# Side-chain requirements of an antibody Fv designed against a DUF2513 protein

The target was a DUF2513 domain-containing protein from *Bradyrhizobium*: MKETHLDERPSPKATRANQEFFDILAGDIFARLYHAFPAPTDLIPDGIIPALGGQEEIDDNPERMQALYGHTVQWLSDEGYLRFGQAAHQDEDDSVAFFDVVLTSKGLEALRKTPGSLTGPGETLGEKIEETAKDISSDAAKDLMKQLIPLALGWIKGMSGL

The starting Fv comprised heavy-chain (HC) and light-chain (LC) variable domains: VH: EVQLVESGGGVVQPGGSLRLSCAASGFTFSSYNMHWVRQAPGKGLEWVSVILNVKNTTYYADSVKGRFSISRDDSKNSLYLQMNSLRTEDTALYYCAKNRGSNKKGKFFFSYGMEVWGQGTTVTVSS VL: QSVLTQPPSASGTPGQRVTISCSGSSSNIGYDYVNWYQQLPGTAPKLLIYSNNRRPSGVPDRFSGSKSGTSASLAISGLQSEDEADYYCAARDWDNTLVFGGGTKLTVL

Predicted complex (target, then binder):
Amino acid sequence: MKETHLDERPSPKATRANQEFFDILAGDIFARLYHAFPAPTDLIPDGIIPALGGQEEIDDNPERMQALYGHTVQWLSDEGYLRFGQAAHQDEDDSVAFFDVVLTSKGLEALRKTPGSLTGPGETLGEKIEETAKDISSDAAKDLMKQLIPLALGWIKGMSGL
Amino acid sequence: EVQLVESGGGVVQPGGSLRLSCAASGFTFSSYNMHWVRQAPGKGLEWVSVILNVKNTTYYADSVKGRFSISRDDSKNSLYLQMNSLRTEDTALYYCAKNRGSNKKGKFFFSYGMEVWGQGTTVTVSS
Amino acid sequence: QSVLTQPPSASGTPGQRVTISCSGSSSNIGYDYVNWYQQLPGTAPKLLIYSNNRRPSGVPDRFSGSKSGTSASLAISGLQSEDEADYYCAARDWDNTLVFGGGTKLTVL
């Protein structure tokens, strides 16, 4: 028996672009490294769950989110913001853990900025990112991280900073 | 059937040591993060430690750091807790628990909850 | 003192709706998922709710969870006598340790 129903269709599930997750992932990564600096720390995909943009996205596609986390750590390393001692795969999948991770001088300099408009008096960007990361499951914290990370990476700067 | 069976509990004096074991069956043990949780008599649950399947990474509650050591032997489907420098406040029923996996690979997101628990093994530290 | 605060007790009559609160901080409930456990007398805990509001297979839909800010809530509708148990919230802290609430003893009158 064949059934044909076209009277109501659910909306296609929105797939967010990888770039929407990058600022949130980088923010959590920088927050942890800034907190620990100069002590090395481990970045385990299992430890970055609510940063990723909502419960449905994570619950439906955890492998994608863990892979994006690993790609983010690797990209920040390749761009000179952090270094690590070892990287290890979880079994045979694409999920990667990074060990003995620490900010480089470039990473620390980026996080020591005090841009004023997004931080309190005397508060560094790293301090604000750390505070924001601890509430990252909220939409407000996610939106703020999307402002803080471009400043840290030098993609956005104030006109007076010319 | 997924099963976890703890053993190795007993009575020890303060300052003593004890090693707990948890035998796992019915699932691919090496794919899952594993926990120890304790419950003192008449009290609530207290998380003790987790060991991840990735590089056997471990985390501990502050109350046991430096005294307890979690480990696993995937070839024996076994989880262990080495308890040193025991104190009377360590007296509890100790549960082994299997973390819930996502996407059927059995790992990831150790905050996804502990979906299977053993019956527990009793540790009594008395002077 | 538990890191997550729950009322020590709650009660209701069969058929009623009961809620159990769980209060934490930005570094735990404000950071990560909340899970709920049911512990029937003399038994091991059972995962009741994971990821704030998801139910494992076999948990009836009269159990529901929610989270707002640094607080979470477990709701039990259509209360039954077998729901008499201790209930615990749990969350991961930003430092990757897990924390439990102190537990709520639910009595079904």
């Amino acid at each position: 028996m064949k059934e044909t129903h076209l009277d109501e269709r659910p909306s296609p599930k929105a797939t967010r672009a990888n770039q929407e997750f990058f600022d949130i992932l980088a923010g959590d990564i920088f927050a942890r490294l800034y907190h620990a600096f100069p002590a090395p720390t481990d970045l385990i995909p299992d430890g970055i769950i609510p940063a990723l943009g909502g419960q449905e996205e994570i619950d439906d596609n955890p492998e994608r989110m863990q892979a994006l986390y690993g790609h983010t750590v690797q990209w920040l390393s390749d761009e000179g913001y952090l270094r690590f001692g070892q990287a290890a795969h979880q079994d045979e999948d694409d999920s990667v853990a990074f060990f003995d991770v620490v900010l480089t001088s470039k990473g620390l300099e980026a996080l020591r900025k005090t841009p004023g408009s997004l931080t309190g008096p005397g508060e560094t960007l790293g301090e604000k990112i750390e505070e924001t990361a601890k509430d990252i499951s909220s939409d407000a914290a996610k939106d703020l991280m999307k402002q803080l990370i471009p400043l840290a990476l030098g993609w956005i700067k104030g006109m007076s900073g010319l | 059937e997924v099963q976890l069976v703890e053993s190795g509990g007993g009575v020890v004096q303060p300052g003593g040591s004890l090693r707990l074991s948890c035998a796992a069956s019915g699932f691919t043990f090496s794919s899952y993060n594993m926990h120890w949780v304790r419950q003192a008599p008449g009290k609530g649950l207290e998380w003790v430690s987790v060991i991840l399947n990735v590089k056997n990474t471990t985390y501990y509650a502050d109350s046991v750091k430096g005294r307890f050591s979690i480990s696993r032997d995937d070839s024996k489907n076994s989880l262990y807790l080495q308890m040193n420098s025991l104190r009377t406040e360590d007296t509890a029923l100790y549960y082994c628990a299997k973390n819930r996996g996502s996407n059927k690979k059995g790992k990831f997101f150790f905050s996804y909850g502990m979906e299977v628990w053993g019956q527990g093994t009793t540790v009594t530290v008395s002077s | 003192q538990s890191v997550l605060t729950q009322p020590p007790s709650a009660s209701g009559t069969p058929g009623q709706r009961v809620t159990i609160s769980c209060s934490g901080s930005s570094s735990n409930i404000g950071y990560d998922y909340v899970n709920w456990y049911q512990q029937l007398p003399g038994t091991a805990p059972k995962l009741l709710i994971y990821s704030n509001n998801r139910r494992p297979s076999g948990v009836p839909d009269r159990f529901s969870g929610s989270k707002s800010g640094t607080s979470a809530s477990l709701a039990i509708s259509g209360l039954q006598s077998e729901d008499e148990a201790d209930y615990y919230c749990a969350a991961r802290d930003w430092d990757n340790t897990l924390v439990f609430g102190g537990g709520t003893k639910l009595t079904v009158l």

Numbering is sequential along each chain, and residues without an HC or LC label belong to the target. The site combined helical, strand and loop surfaces. In the starting model, the HC met Ile44, Gln66 and the region from Gln86 to Phe99, while the LC reached Arg32, Gly47, Gln55, Asp59 and the segment from Lys134 to Ser137. All structures, gains and losses described here were computed, not measured.

## Candidate 1

HC Phe108Ile/Phe110Trp was a much poorer predicted binder than the starting design, the initial running best. In CDR-H3, HC Phe108 had rested against Gln66, which the smaller isoleucine only grazed. HC Trp110 gained a backbone hydrogen bond to Asp46, apparently insufficient compensation.

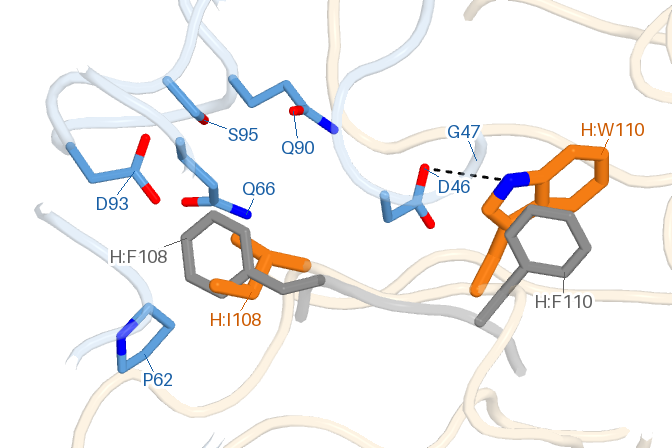
HC Phe108Ile/Phe110Trp near Asp46, Gln66 and Gln90, with old side chains in gray, new ones in orange and target residues in blue. Here and below, any dashes link polar atoms that lie close in one sampled model; the discussion ignores those that don't recur across predictions.

## Candidate 2

HC Ser31Asp/Leu52Pro/Ser102Glu was strongly disfavored by the calculation. Proline removed the packing of HC Leu52 against Ile44, and neither new carboxylate found a steady partner. The pose shifted, and CDR-H2 also lost its contact with Gln90 and hydrogen bond to Gln86. Proline's backbone constraint and added negative charge near an acidic surface were both plausible causes.

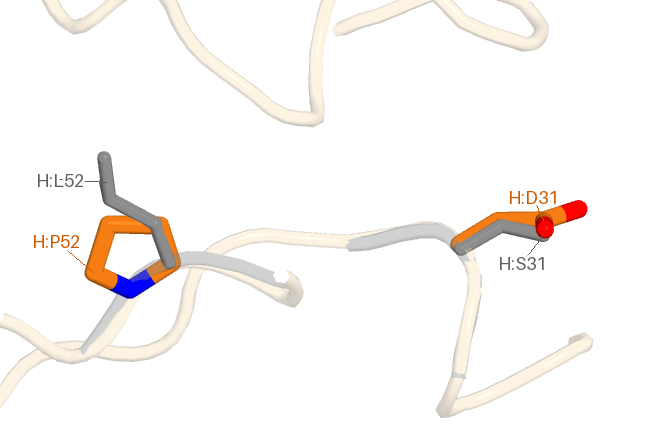
HC Leu52Pro and Ser31Asp, with the old binder superposed on the new pose and no target residue near enough to draw.

## Candidate 3

HC Tyr59His with LC Gly30Leu gave a far poorer predicted binder. HC Tyr59 had lightly touched Ile44, and the backbone of LC Gly30 had hydrogen-bonded to Ser137. The variant could not be placed reliably on the target, leaving no new contacts to explain the result.

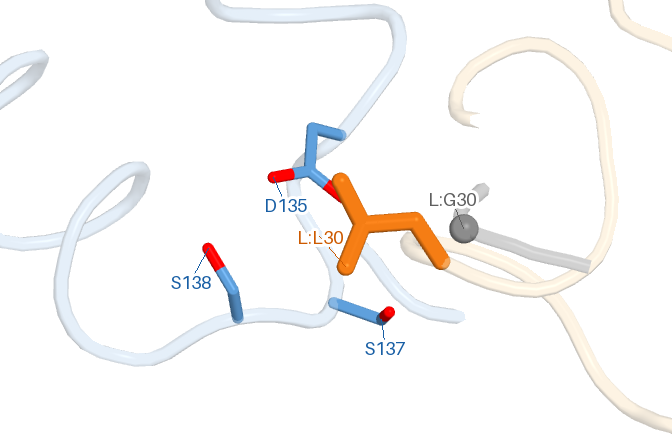
LC Gly30Leu, laid onto the earlier pose beside Asp135, Ser137 and Ser138.

## Candidate 4

The calculation disfavored LC Gly30Ala/Tyr33Ser/Arg54Thr. Alanine lost the hydrogen bond to Ser137, and neutral threonine could not retain the CDR-L2 salt bridge to Asp59. In a shifted pose, LC Ser33 bonded to the Gly47 backbone, whereas the tyrosine had lain against Gln55. The new bonds seemingly did not repay these losses.

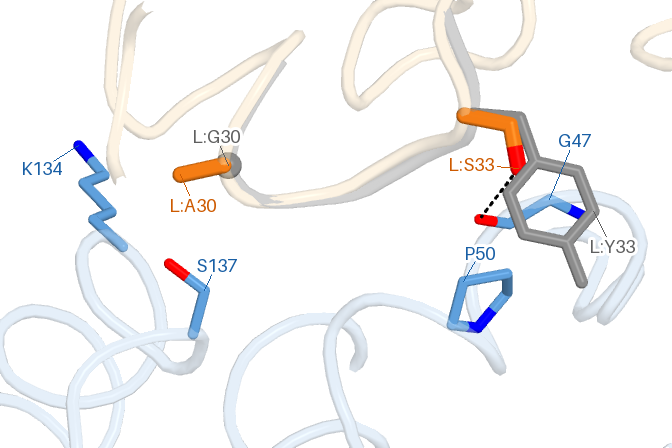
LC Tyr33Ser and Gly30Ala near Gly47, Pro50 and Ser137, with the old binder superposed on the new pose.

## Candidate 5

LC Tyr31Asn/Ser51Asn/Trp94Glu was a much poorer predicted binder. LC Tyr31 had engaged Arg32 and Ile136, LC Ser51 had bonded to Gln55, and LC Trp94 had covered Ala31, Arg32, His35 and Lys134. Removing two aromatic rings may have been costly, but no dependable pose emerged to test this reading.

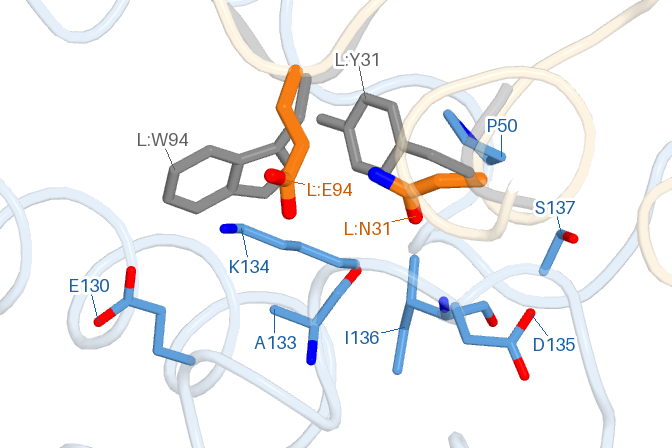
LC Tyr31Asn/Trp94Glu, laid onto the earlier pose near Ala133, Lys134 and Ile136.

## Candidate 6

LC Ile29Asn/Tyr31Arg/Trp94Gln was disfavored. LC Arg31 lay against Arg32 and Ala133 without the tyrosine's hydrogen bond, and LC position 29 remained out of steady contact. In CDR-L3, glutamine bonded to and packed against His35 alone, suggesting that it could not replace the broad surface of the indole.

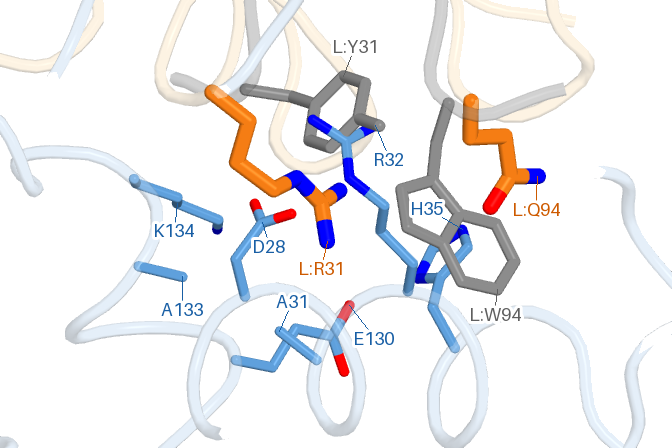
LC Tyr31Arg/Trp94Gln near Arg32, His35 and Ala133, with the old binder superposed on the new pose.

## Candidate 7

HC Asn103Arg/Phe108Leu with LC Tyr31Arg was strongly disfavored. LC Arg31 formed a salt bridge with Asp28 and bonded to the Ala133 backbone, although it approached the like-charged Arg32. HC Leu108 met Pro45 instead of Gln66, and HC Arg103 lost the asparagine's faint contact with Glu63. Any benefit of the salt bridge may have been masked by the CDR-H3 mutations.

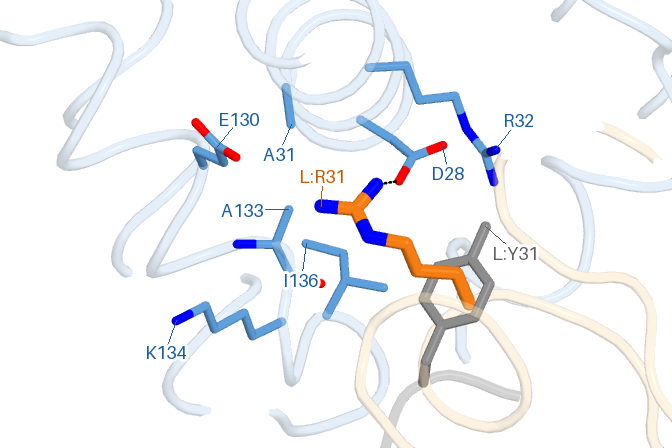
LC Tyr31Arg among Asp28, Arg32, Ala133 and Ile136.

## Candidate 8

HC Lys107Tyr with LC Trp94Ser produced a far poorer predicted binder. The tyrosine engaged Glu63 and Gln66, giving up the lysine's salt bridge with Asp93 and packing against Gln90. LC Ser94 made only a backbone hydrogen bond to Thr41. Loss of either the charge pair or the tryptophan's extensive packing could have been responsible.

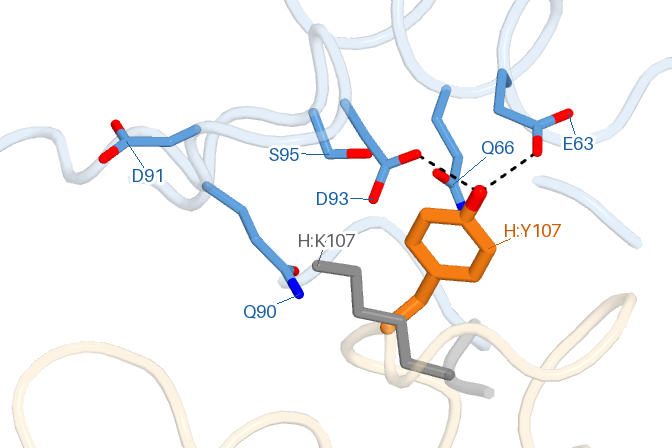
HC Lys107Tyr with Glu63, Gln66, Gln90 and Asp93.

## Candidate 9

HC Phe108Tyr with LC Ser51Gly was a poorer predicted binder. Glycine preserved the hydrogen bond to Gln55, which used the binder's backbone. HC Tyr108 no longer packed against Gln66 and merely brushed Asp46 and Gln90, making the added hydroxyl the more visible suspect, although glycine might also have loosened CDR-L2.

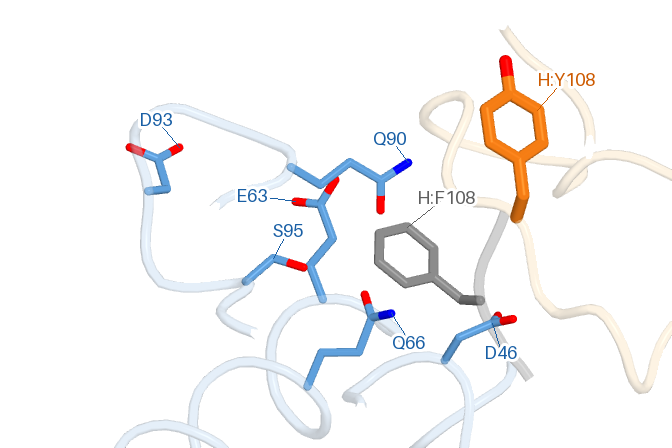
HC Phe108Tyr near Asp46, Gln66 and Gln90.

## Candidate 10

LC Tyr31Arg/Arg92Leu was a better predicted binder and became the running best. LC Arg31 paired with Asp28, bonded to the backbones of Ala51 and Ala133, and kept contact with Ile136, despite the nearby charge of Arg32. LC Leu92 packed against Asp46, replacing the arginine's contacts with Gly47.

The pose shifted, bringing HC Phe109 onto Pro45, HC Phe110 onto Ile44 in place of HC Leu52, and LC Asp32 into a hydrogen bond with Gly47. Since LC Arg31 had also appeared in two disfavored candidates, its value probably depended on the accompanying mutations.

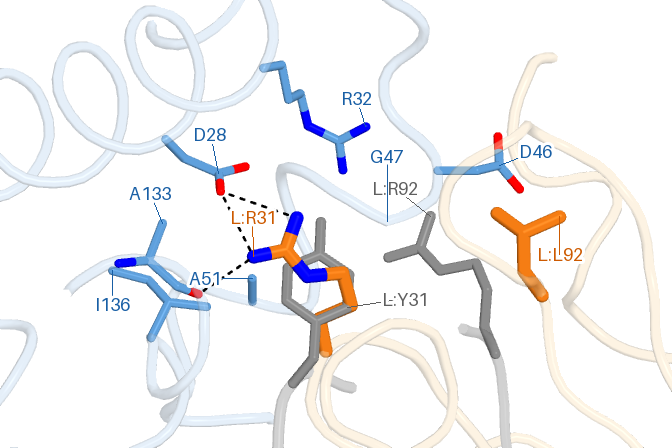
LC Tyr31Arg/Arg92Leu with Asp28, Arg32, Asp46, Ala51 and Ala133.

## Candidate 11

Against the new running best, HC Gly106Asn with LC Ser26Thr/Tyr33Ala was strongly disfavored. LC Tyr33 had packed against Pro50 and Gln55 while hydrogen-bonding to Asp59, a span that alanine could not cover. LC Thr26 still touched Lys134 but lost the bond to its backbone, and HC position 106 stayed peripheral. The losses pointed mainly to CDR-L1.

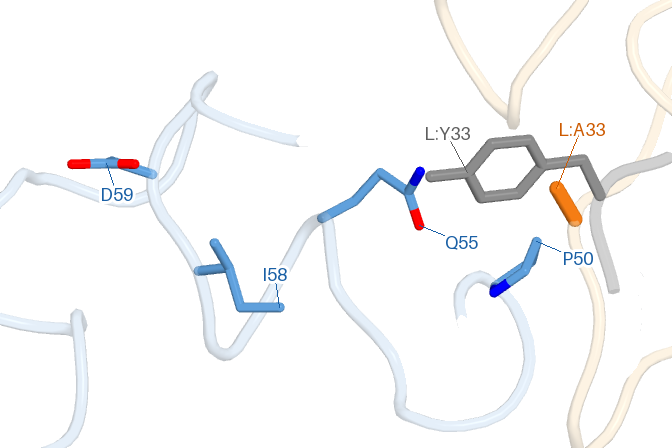
LC Tyr33Ala beside Pro50, Gln55, Ile58 and Asp59.

## Candidate 12

HC Phe108Tyr with LC Asp32Gly/Leu92Arg was a much poorer predicted binder. Glycine lost the bond to Gly47, and the restored LC Arg92 exchanged Asp46 for Gly47 and the Ile44 backbone. In the altered pose, HC position 108 moved from Pro45 to Gln66, while LC Arg31 lost its Ala51 bond and Ile136 packing. Regaining the Gln66 contact was evidently not enough.

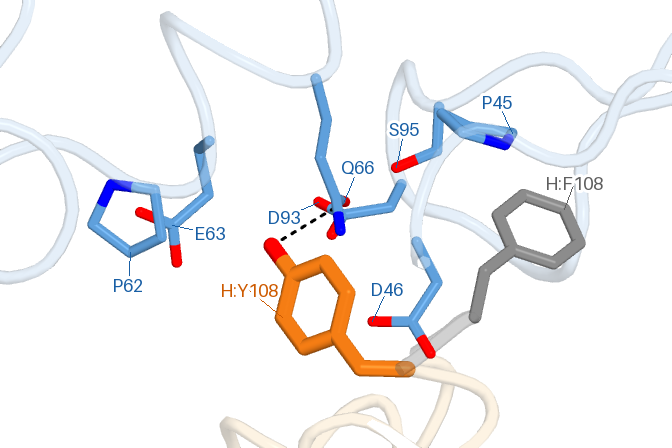
HC Phe108Tyr near Pro45, Asp46 and Gln66.

## Candidate 13

The calculation disfavored LC Gly30Leu/Ser51Asp. Leucine traded the backbone hydrogen bond to Ser137 for packing against Asp135, while aspartate kept the bond to Gln55. Some contacts formed elsewhere, but hydrogen bonds to Asp46, Ala51 and Lys134 disappeared, suggesting a disturbance beyond the mutated positions.

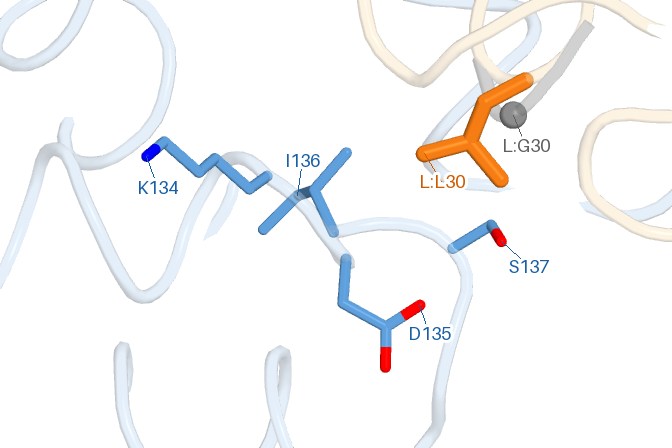
LC Gly30Leu beside the target segment from Lys134 to Ser137.

## Candidate 14

LC Arg31Ala/Ser51Ile/Leu92Ile gave a far poorer predicted binder. Alanine removed the Asp28 salt bridge and the bonds to Ala51 and Ala133. Neither isoleucine held a steady contact, so LC position 51 lost Gln55 and LC position 92 lost Asp46. Branching close to the backbone may have fitted poorly, but that could not be separated from the loss of arginine.

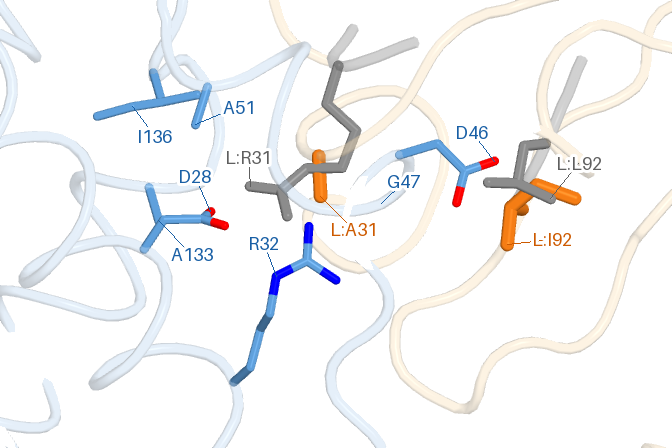
LC Arg31Ala/Leu92Ile with Asp28, Arg32, Asp46 and Gly47.

## Candidate 15

HC Phe109Trp with LC Arg31His/Tyr33Trp was strongly disfavored. HC Trp109 lost the phenylalanine's Pro45 packing and backbone bond to Asp46. Histidine hydrogen-bonded to Asp28, Arg32 and Lys134 but formed no salt bridge, while LC Trp33 reached Ile58 and gave up the bond to Asp59. Added ring surface appeared a poor exchange for these specific interactions.

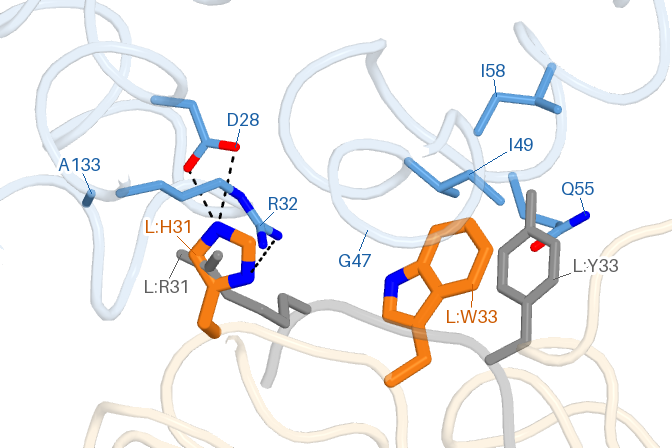
LC Arg31His/Tyr33Trp near Asp28, Arg32, Gln55 and Ile58.

## Candidate 16

HC Lys105Arg with LC Asp32Ser/Asn96Tyr was favored by the calculation and became the running best. In CDR-L3, LC Asn96 had touched only Ile44. Tyrosine packed against Arg32, Asp42 and Ile44 and hydrogen-bonded to all three, the last two through their backbones. A ring with a polar tip seemed well suited to this mixed surface.

HC Arg105 stayed against Glu63 without the former salt bridge, and LC Ser32 lost its hold on Gly47, whose backbone now bonded to LC Arg31. The tyrosine thus made the clearest gain in contacts, although its effect was not isolated.

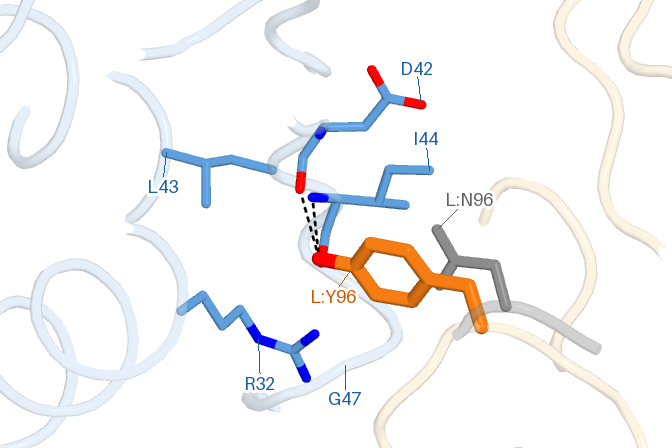
LC Asn96Tyr with Arg32, Asp42 and Ile44.

## Candidate 17

HC Ser111Asn with LC Tyr96Asn was a poorer predicted binder than candidate 16. The reversion left only glancing contacts with Asp42 and Ile44. HC Asn111 retained the backbone bond and packing at Asp46 but lost the serine's side-chain hydrogen bond. This was consistent with a useful LC Tyr96, though either mutation could have contributed.

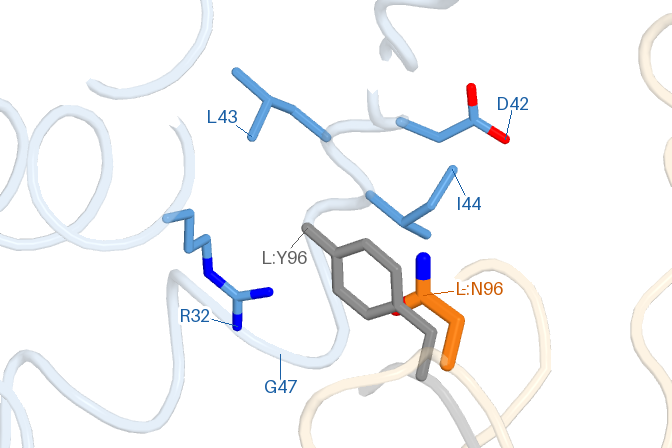
LC Tyr96Asn with Arg32, Asp42 and Ile44.

## The resulting design and the target's preferences

Candidate 16 was the best overall and a far better predicted binder than the start. It carried HC Lys105Arg and LC Tyr31Arg/Asp32Ser/Arg92Leu/Asn96Tyr.

Its sequence was: VH: EVQLVESGGGVVQPGGSLRLSCAASGFTFSSYNMHWVRQAPGKGLEWVSVILNVKNTTYYADSVKGRFSISRDDSKNSLYLQMNSLRTEDTALYYCAKNRGSNKRGKFFFSYGMEVWGQGTTVTVSS VL: QSVLTQPPSASGTPGQRVTISCSGSSSNIGRSYVNWYQQLPGTAPKLLIYSNNRRPSGVPDRFSGSKSGTSASLAISGLQSEDEADYYCAALDWDYTLVFGGGTKLTVL

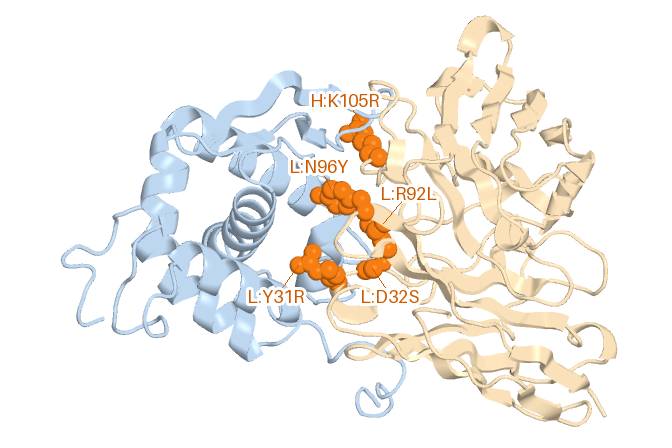
The whole final complex, with the target in pale blue, the binder in pale orange and mutated side chains as orange spheres.

The predictions favored a binder that gripped the stretch from Asp42 to Gly47 with both chains. HC Phe108 and HC Phe109 supplied aromatic packing, while the CDR-H3 backbone, the small hydroxyl side chain of HC Ser111 and the aliphatic LC Leu92 converged on Asp46. HC Tyr59 and LC Tyr96 combined rings with hydrogen bonds at Asp42 and Ile44.

Around this center, the favored design placed positive side chains opposite carboxylates: LC Arg31 at Asp28, HC Lys107 at Asp93 and HC Lys55 at Asp100. It also kept the large ring of LC Trp94 against Arg32 and the phenol of LC Tyr33 between Pro50 and Asp59.

Because mutations were always tested in groups, the cautions apply to combinations. The predictions disfavored those that replaced HC Phe108, even conservatively, enlarged HC Phe109 or LC Gly30, shrank LC Trp94, substituted LC Tyr33 or removed the charge of LC Arg31.